Client: How does a binder cover exposed aromatic and aliphatic side chains while accommodating the charges around them? That is the problem on this DUF86 domain-containing protein.

The target is: MKERRAIDYLNDMQKAASQALSFIGGLDEAAFAEDQLTFKAVAFCHFTIGAAASRLLVSHPEFATEHPNLPWARICGTGNRILDDVFDLDPSEIWEATYRTLPELLREIDAVRYWHAQGE

The starting 71-residue minibinder is: STPLDEFAALLARESDDPQRQQLRGHVIALYNLIRYKQAVAAANADGGGDPEEDRKAIYRYVDDSKARYVQ

Co-folded model of the target and the binder:
Amino acid sequence: MKERRAIDYLNDMQKAASQALSFIGGLDEAAFAEDQLTFKAVAFCHFTIGAAASRLLVSHPEFATEHPNLPWARICGTGNRILDDVFDLDPSEIWEATYRTLPELLREIDAVRYWHAQGE
Amino acid sequence: STPLDEFAALLARESDDPQRQQLRGHVIALYNLIRYKQAVAAANADGGGDPEEDRKAIYRYVDDSKARYVQ
Repeated sequence: MKERRAIDYLNDMQKAASQALSFIGGLDEAAFAEDQLTFKAVAFCHFTIGAAASRLLVSHPEFATEHPNLPWARICGTGNRILDDVFDLDPSEIWEATYRTLPELLREIDAVRYWHAQGE
Repeated sequence: STPLDEFAALLARESDDPQRQQLRGHVIALYNLIRYKQAVAAANADGGGDPEEDRKAIYRYVDDSKARYVQ
């Protein structure tokens, strides 16, 4: 198996984050909480993001230190909570993670891409 | 708290809407993840499993599956 580069994991994270934001487009928090299909799909996106981030940091152990503006604790923590508590997930928590953390994550991934394109 | 029957009921509802199909695909992936997690837990019930290794295996399972089902 070819070793995955850090940017490949960031692409996975970006894709899942963009998809989650697309899924909640046009909803408010109440509508999101009432739509079990959307809620569960978005939860899976958050798990995917956390899994990719966790695998990135195993493969590239110093990446978090090199890119501290990425919200590592939040995205990994959210992913772990979904894995641990899938039947007891709080829609408000998932909504806040999607609405607030994912736009921040996307901006910071873009910054990392620009850095890698310039210097490596 | 709720059993997997809730997932099955959601997935039994089909739609021609492309966005609902994408949502459904993600929920299928989540359903499969839960089933895999349960299988790992069952395999380790008497064997003294390592939670950190179980988590790594689950993350690897999701990575390996992404090319086929998550859109």

Consultant: It sets three helices against a largely helical site. Every structure and outcome here is a model's prediction, and nothing is measured. Each candidate is built on, and compared with, the best design so far, the incumbent. Mutated residues are the binder's, and the partners they touch are the target's.

Client: The first candidate has Phe7→Ile in helix 1 and Lys37→Ala in helix 2. Phe7 rests on target Lys40 and Phe87; Lys37 touches Leu83 and hydrogen-bonds to its backbone. Does the pair affect binding at all?

Consultant: Not really; it is predicted to be neutral, so the start stays. Ile7 keeps both partners, while Ala37 only grazes Leu83, suggesting the hydrogen bond is dispensable.

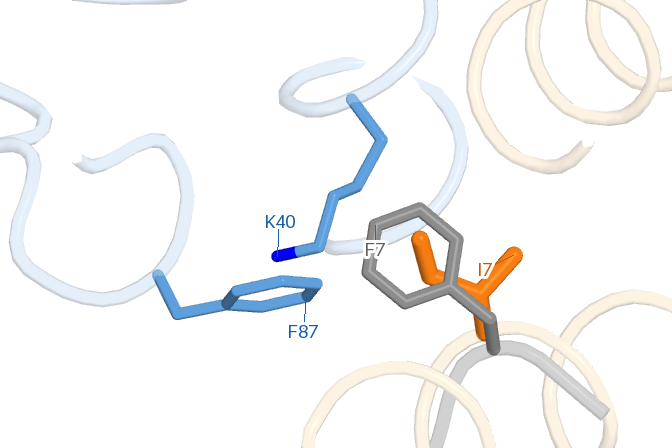
Phe7→Ile, with the old side chain gray, the new one orange, and target Lys40 and Phe87 blue. Here and below, any dashes link polar atoms that lie close in one sampled model; the description keeps to bonds found in a majority of the models.

Client: Val27→Ala changes a helix 2 residue lying against target Leu37, Lys40 and Ala41. How does it stack up?

Consultant: Ahead on predicted binding, and it becomes the incumbent. Ala27 scarcely reaches those three, but binder Gln22 gains a hydrogen bond to Gln19 and binder Leu33 meets Leu83, while some other contacts lapse. Perhaps the smaller side chain lets the helix settle better.

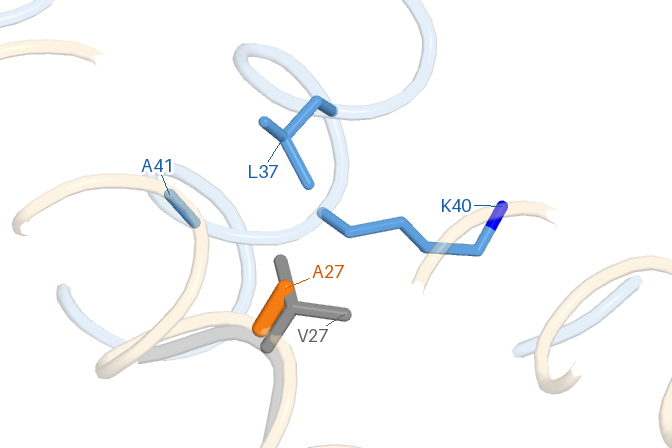
Val27→Ala beside target Leu37, Lys40 and Ala41.

Client: In helix 3, Tyr59 touches target Phe47, Ala51, Ser54 and Arg55, and Asp63 forms a salt bridge with that arginine. Is Tyr59→Glu with Asp63→Trp a gain in affinity?

Consultant: No, modelled affinity is unchanged, and neither is kept. Glu59 just brushes target Arg55, while Trp63 lies on Tyr9, Ala52 and Arg55. New packing may offset what is lost.

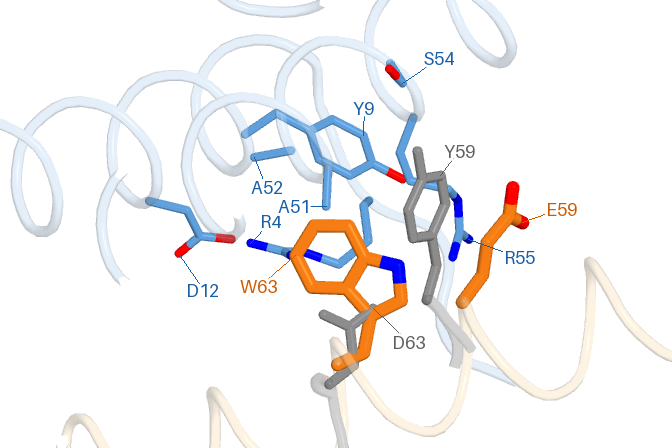
Tyr59→Glu and Asp63→Trp near target Tyr9, Ala51, Ala52 and Arg55.

Client: True or false: Lys37→Met, replacing the lysine bonded to the backbone of target Leu83, strengthens binding.

Consultant: False; computed binding is essentially unchanged, and the incumbent stays. Methionine cannot make that hydrogen bond but still leans on Leu83, which apparently suffices.

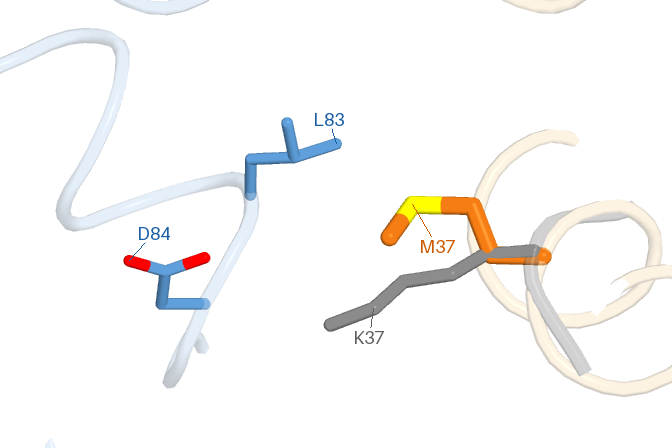
Lys37→Met beside target Leu83 and Asp84.

Client: Pro3 in helix 1 touches target Phe87, and Ile34 in helix 2 touches Val86 and Phe87. Do Pro3→Ser and Ile34→Leu do anything?

Consultant: Very little in the prediction, so neither carries forward. Both keep their partners, and leucine plausibly offers this target loop much the same greasy surface as isoleucine.

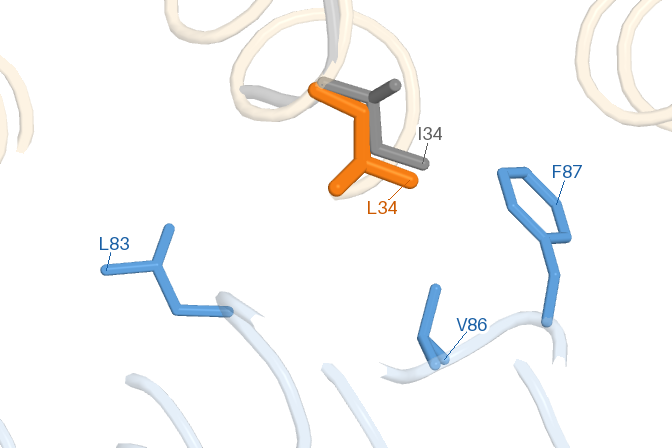
Ile34→Leu beside target Leu83, Val86 and Phe87.

Client: Next come Phe7→Asp and His26→Ile. Phe7 sits on target Lys40 and Phe87; His26, in helix 2, meets Gln19, Phe23, Ala41 and Phe44. How does this candidate compare?

Consultant: Far behind the incumbent in predicted binding. Asp7 forms a salt bridge with Lys40 but leaves Phe87, and both Ile26 and binder Gln22 lose their links to Gln19. A charge beside a hydrophobic patch and a poorer fit at 26 are both plausible causes.

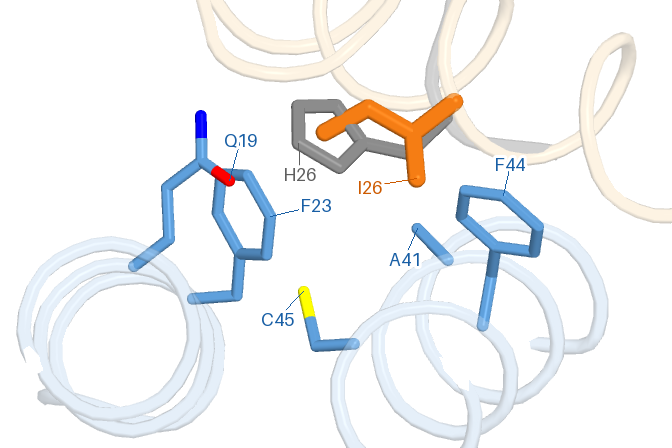
His26→Ile among target Gln19, Phe23, Ala41 and Phe44.

Client: Ile34→Val shortens the side chain facing target Val86 and Phe87. Does it raise affinity?

Consultant: No, expected affinity holds steady, and the incumbent remains. Val34 reaches both partners, so the extra carbon seems unnecessary.

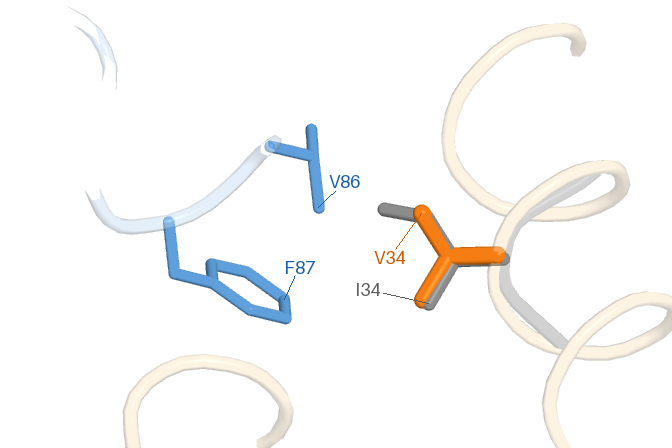
Ile34→Val against target Val86 and Phe87.

Client: In helix 3, Val62 touches target Phe44 and Phe47, and Asp63 pairs with target Arg55. True or false: Val62→Ile with Asp63→Tyr strengthens binding.

Consultant: False; predicted binding hardly moves, and neither is adopted. Ile62 retains only Phe47. Tyr63 hydrogen-bonds to Arg4 and Asp12 and spreads over Tyr9, Ala51, Ala52 and Arg55, which may merely repay the lost salt bridge and packing.

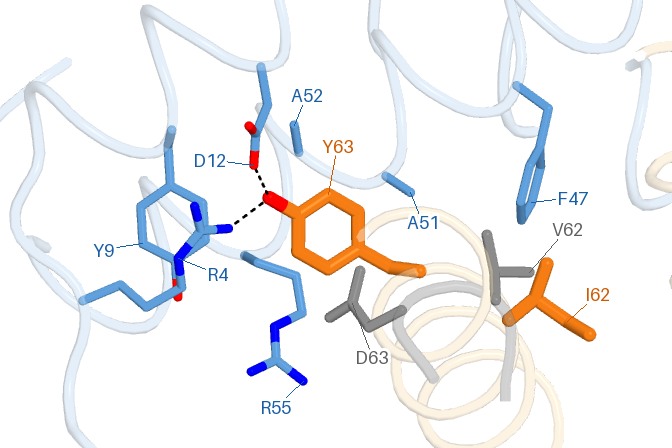
Val62→Ile and Asp63→Tyr near target Arg4, Tyr9, Asp12, Phe47 and Arg55.

Client: Ile34 covers target Val86 and Phe87, and Tyr59 covers Phe47, Ala51, Ser54 and Arg55. Do Ile34→Lys and Tyr59→Arg change binding?

Consultant: Yes, they are predicted to weaken it, and are dropped. Lys34 keeps both partners; Arg59 keeps only Phe47 and hydrogen-bonds to Asn80. A charge against the hydrophobic loop may be costly, as may an arginine near target Arg55, but the two cannot be separated.

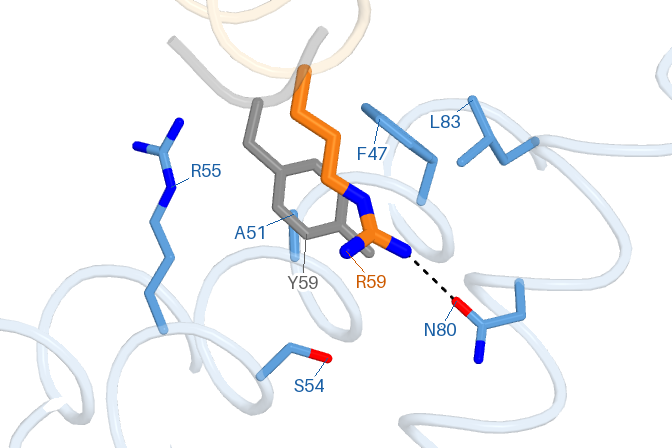
Tyr59→Arg near target Phe47, Arg55 and Asn80.

Client: Now Ile34→Val comes with Val62→Tyr. Ile34 faces target Val86 and Phe87, and Val62 faces Phe44 and Phe47. Where does this candidate stand?

Consultant: Ahead in modelled binding, so both mutations enter the incumbent. Both positions keep their partners, Tyr62 adds a hydrogen bond to Thr48, and binder Lys37 trades its backbone bond for a salt bridge with Asp84. Since Ile34→Val alone is neutral, the tyrosine probably drives the gain, bringing a ring to the phenylalanines and a hydroxyl to the threonine.

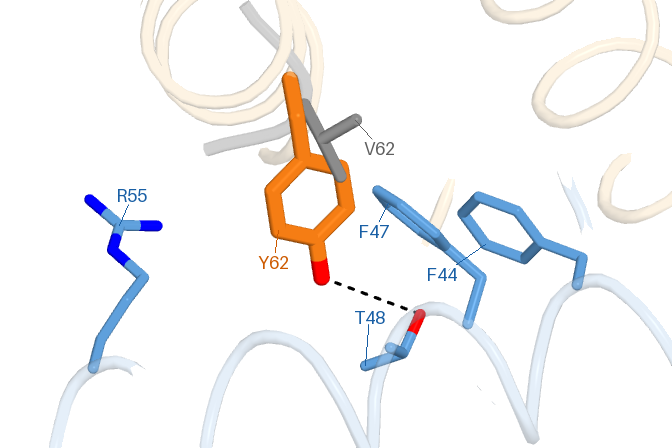
Val62→Tyr beside target Phe44, Phe47 and Thr48.

Client: Leu4 in helix 1 rests on target Phe87. Is Leu4→Met a gain-of-affinity mutation?

Consultant: No, computed affinity is about the same, and leucine stays. Met4 also touches Phe87, so either hydrophobic chain seems adequate.

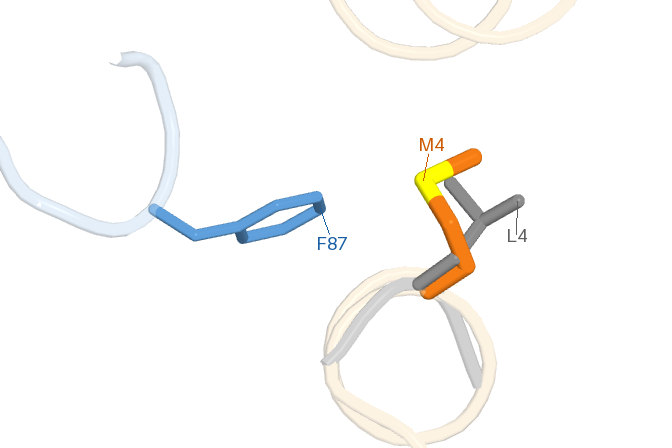
Leu4→Met against target Phe87.

Client: In helix 2, Arg20 forms a salt bridge with target Asp35 and touches Leu37, while Leu23 nestles among target Phe23, Leu37, Thr38 and Ala41. True or false: Arg20→Val with Leu23→Tyr strengthens binding.

Consultant: False; predicted binding gets much weaker, and the incumbent stands. Val20 loses the bridge and hardly reaches Leu37. Tyr23 keeps Phe23 and hydrogen-bonds to Gln19 but abandons the other three, as though too large for the leucine's niche. Either mutation could contribute.

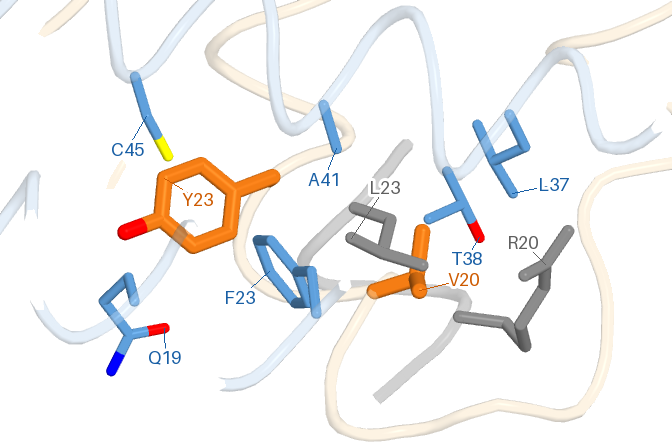
Arg20→Val and Leu23→Tyr near target Gln19, Phe23, Leu37 and Thr38, with the old binder laid onto the new pose.

Client: Ala29 in helix 2 touches target Phe44, and Ile58 in helix 3 touches Leu83. Do Ala29→Val and Ile58→Phe have any effect?

Consultant: Yes, they strengthen modelled binding, and this is the new incumbent. Val29 stays on Phe44, while Phe58 spans Leu83 and Phe47, which binder Tyr59 now leaves. Larger hydrophobic side chains probably fill this region better, though neither can be credited alone.

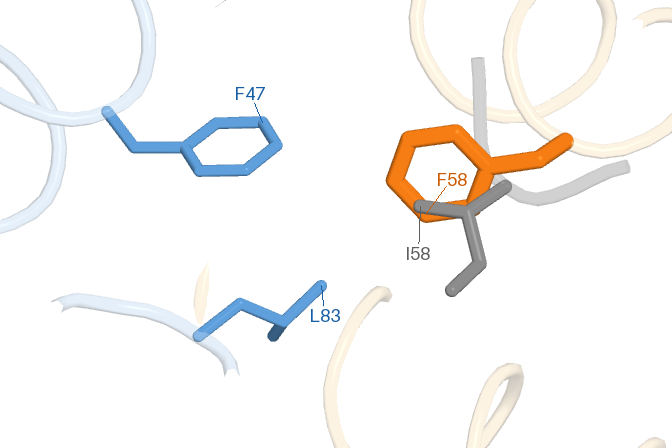
Ile58→Phe beside target Phe47 and Leu83.

Client: Tyr59 now touches only target Arg55. How does Tyr59→Ala measure up?

Consultant: Roughly level in the prediction, so tyrosine is retained. Ala59 makes only glancing contact, while binder Tyr62 picks up target Ala51 and Arg55. The ring at 59 appears to add little here.

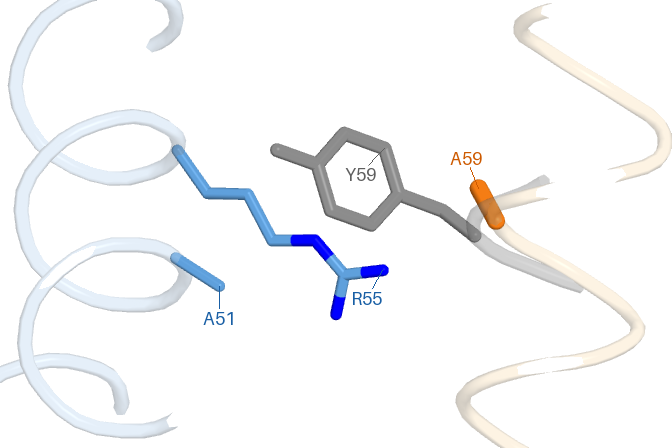
Tyr59→Ala near target Ala51 and Arg55.

Client: Leu10 in helix 1 lies on target Gln36 and Leu37, and Leu30 in helix 2 on Lys40, Phe44 and Val86. Does Leu10→Asn with Leu30→Met improve affinity?

Consultant: No, it reduces predicted affinity and is set aside. Asn10 only skims Gln36. Met30 gives up Lys40, keeps Phe44 and Val86, and reaches Ile82 and Leu83. Lost hydrophobic cover on Leu37 is a plausible cost, though the methionine may share the blame.

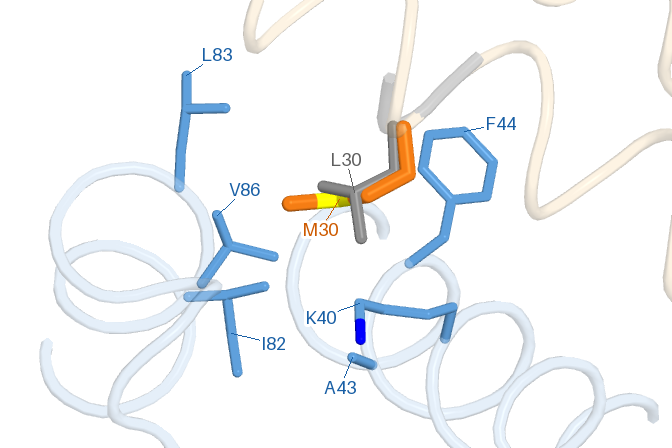
Leu30→Met among target Lys40, Phe44, Ile82, Leu83 and Val86.

Client: His26 meets target Gln19, Phe23, Ala41 and Phe44; Tyr62 meets Phe44 and Phe47 and bonds to Thr48. True or false: His26→Tyr with Tyr62→Leu strengthens binding.

Consultant: False; expected binding is much the same, and neither is kept. Tyr26 holds the histidine's partners, adding Cys45 and a hydrogen bond to Gln19. Leu62 keeps both phenylalanines but loses Thr48. A gain may cancel a loss, or both may be neutral.

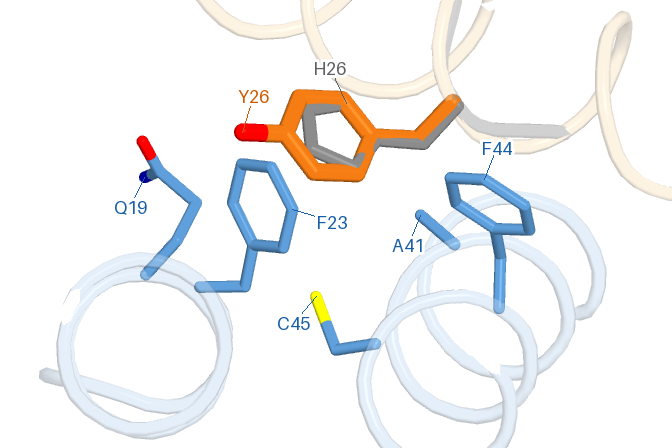
His26→Tyr among target Gln19, Phe23, Phe44 and Cys45.

Client: Does Pro3→His, at the helix 1 position touching target Phe87, alter binding at all?

Consultant: Not really; it is computed to be neutral, and proline stays. Histidine touches Phe87 just as serine does, suggesting an undemanding position.

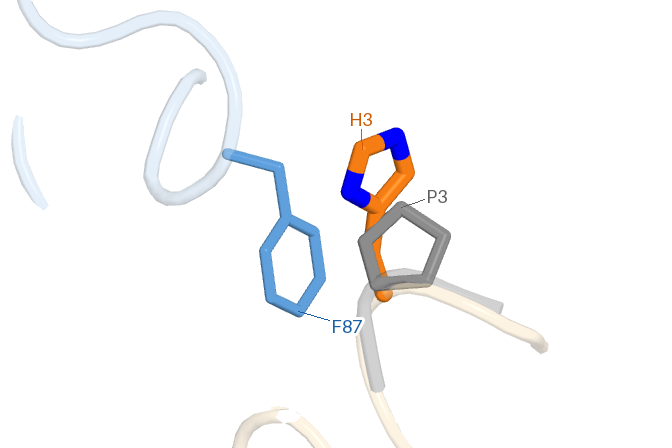
Pro3→His beside target Phe87.

Client: Leu23→Pro replaces the leucine among target Phe23, Leu37, Thr38 and Ala41. How does it fare against the incumbent?

Consultant: Behind it on predicted binding. Pro23 keeps Phe23 and Leu37 but, like tyrosine, loses Thr38 and Ala41. It probably underfills the niche, and with no backbone amide hydrogen it may also strain helix 2.

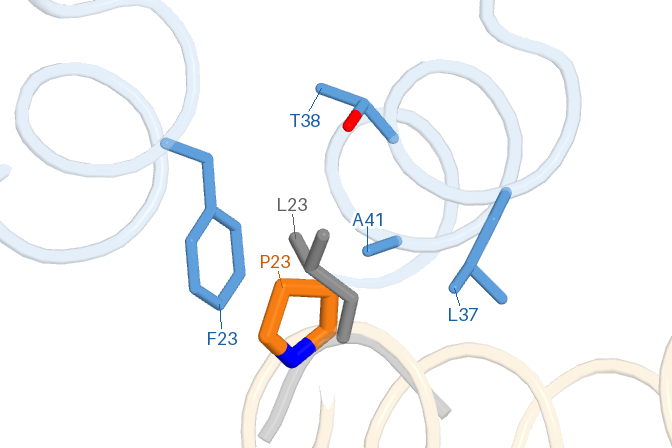
Leu23→Pro among target Phe23, Leu37, Thr38 and Ala41.

Client: Arg20 pairs with target Asp35 and touches Leu37; Asp63 pairs with target Arg55. Is Arg20→Tyr with Asp63→Glu a gain in affinity?

Consultant: No, modelled affinity is unchanged, and the incumbent holds. Glu63 preserves its salt bridge, while Tyr20 keeps only Leu37. The Asp35 bridge thus looks expendable, which hints that position 23 matters more in the Arg20→Val, Leu23→Tyr candidate.

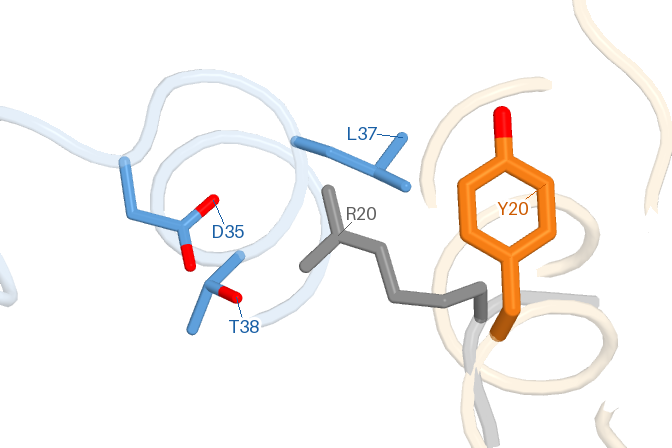
Arg20→Tyr near target Asp35, Leu37 and Thr38.

Client: Which design is best overall?

Consultant: The one carrying Val27→Ala, Ala29→Val, Ile34→Val, Ile58→Phe and Val62→Tyr. Its predicted binding is far better than the start's, and its interface is modelled with confidence.

Its sequence is: STPLDEFAALLARESDDPQRQQLRGHAIVLYNLVRYKQAVAAANADGGGDPEEDRKAFYRYYDDSKARYVQ

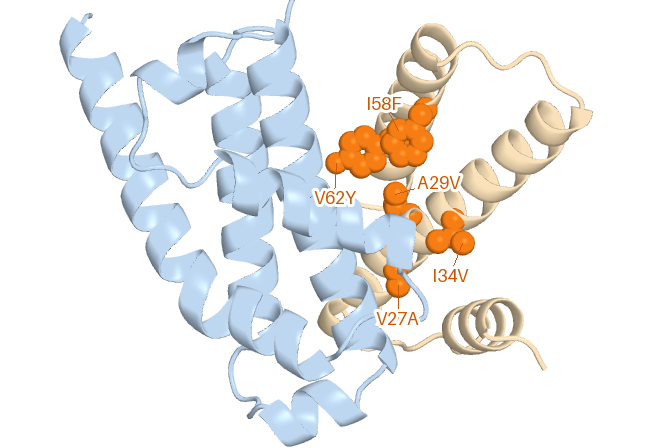
The final complex, with the target pale blue, the binder pale orange, and side chains that differ from the start as orange spheres.

Client: So what does this target want from a binder?

Consultant: The predictions favor hydrophobic cover over target Phe44, Phe47 and Leu83. Binder Val29, Leu30, Leu33, Phe58 and Tyr62 supply it, with the tyrosine also bonding to Thr48. Along helix 2, fit seems to count for more than bulk: leucine at 23, a small alanine at 27, and at 26 a ring that reaches target Gln19, either histidine or possibly tyrosine. They also favor nonpolar side chains at binder positions 4, 7 and 34 around target Phe87, and at 10 over target Leu37.

Binder positions 3, 37, 59 and 63 look tolerant, and extra contacts at 63 bring no evident benefit. The predictions argue against proline at 23. Less certainly, because these mutations come in pairs, they also argue against tyrosine at 23, a polar residue at 10, and a charge at 7 or 34 beside the target's hydrophobic loop.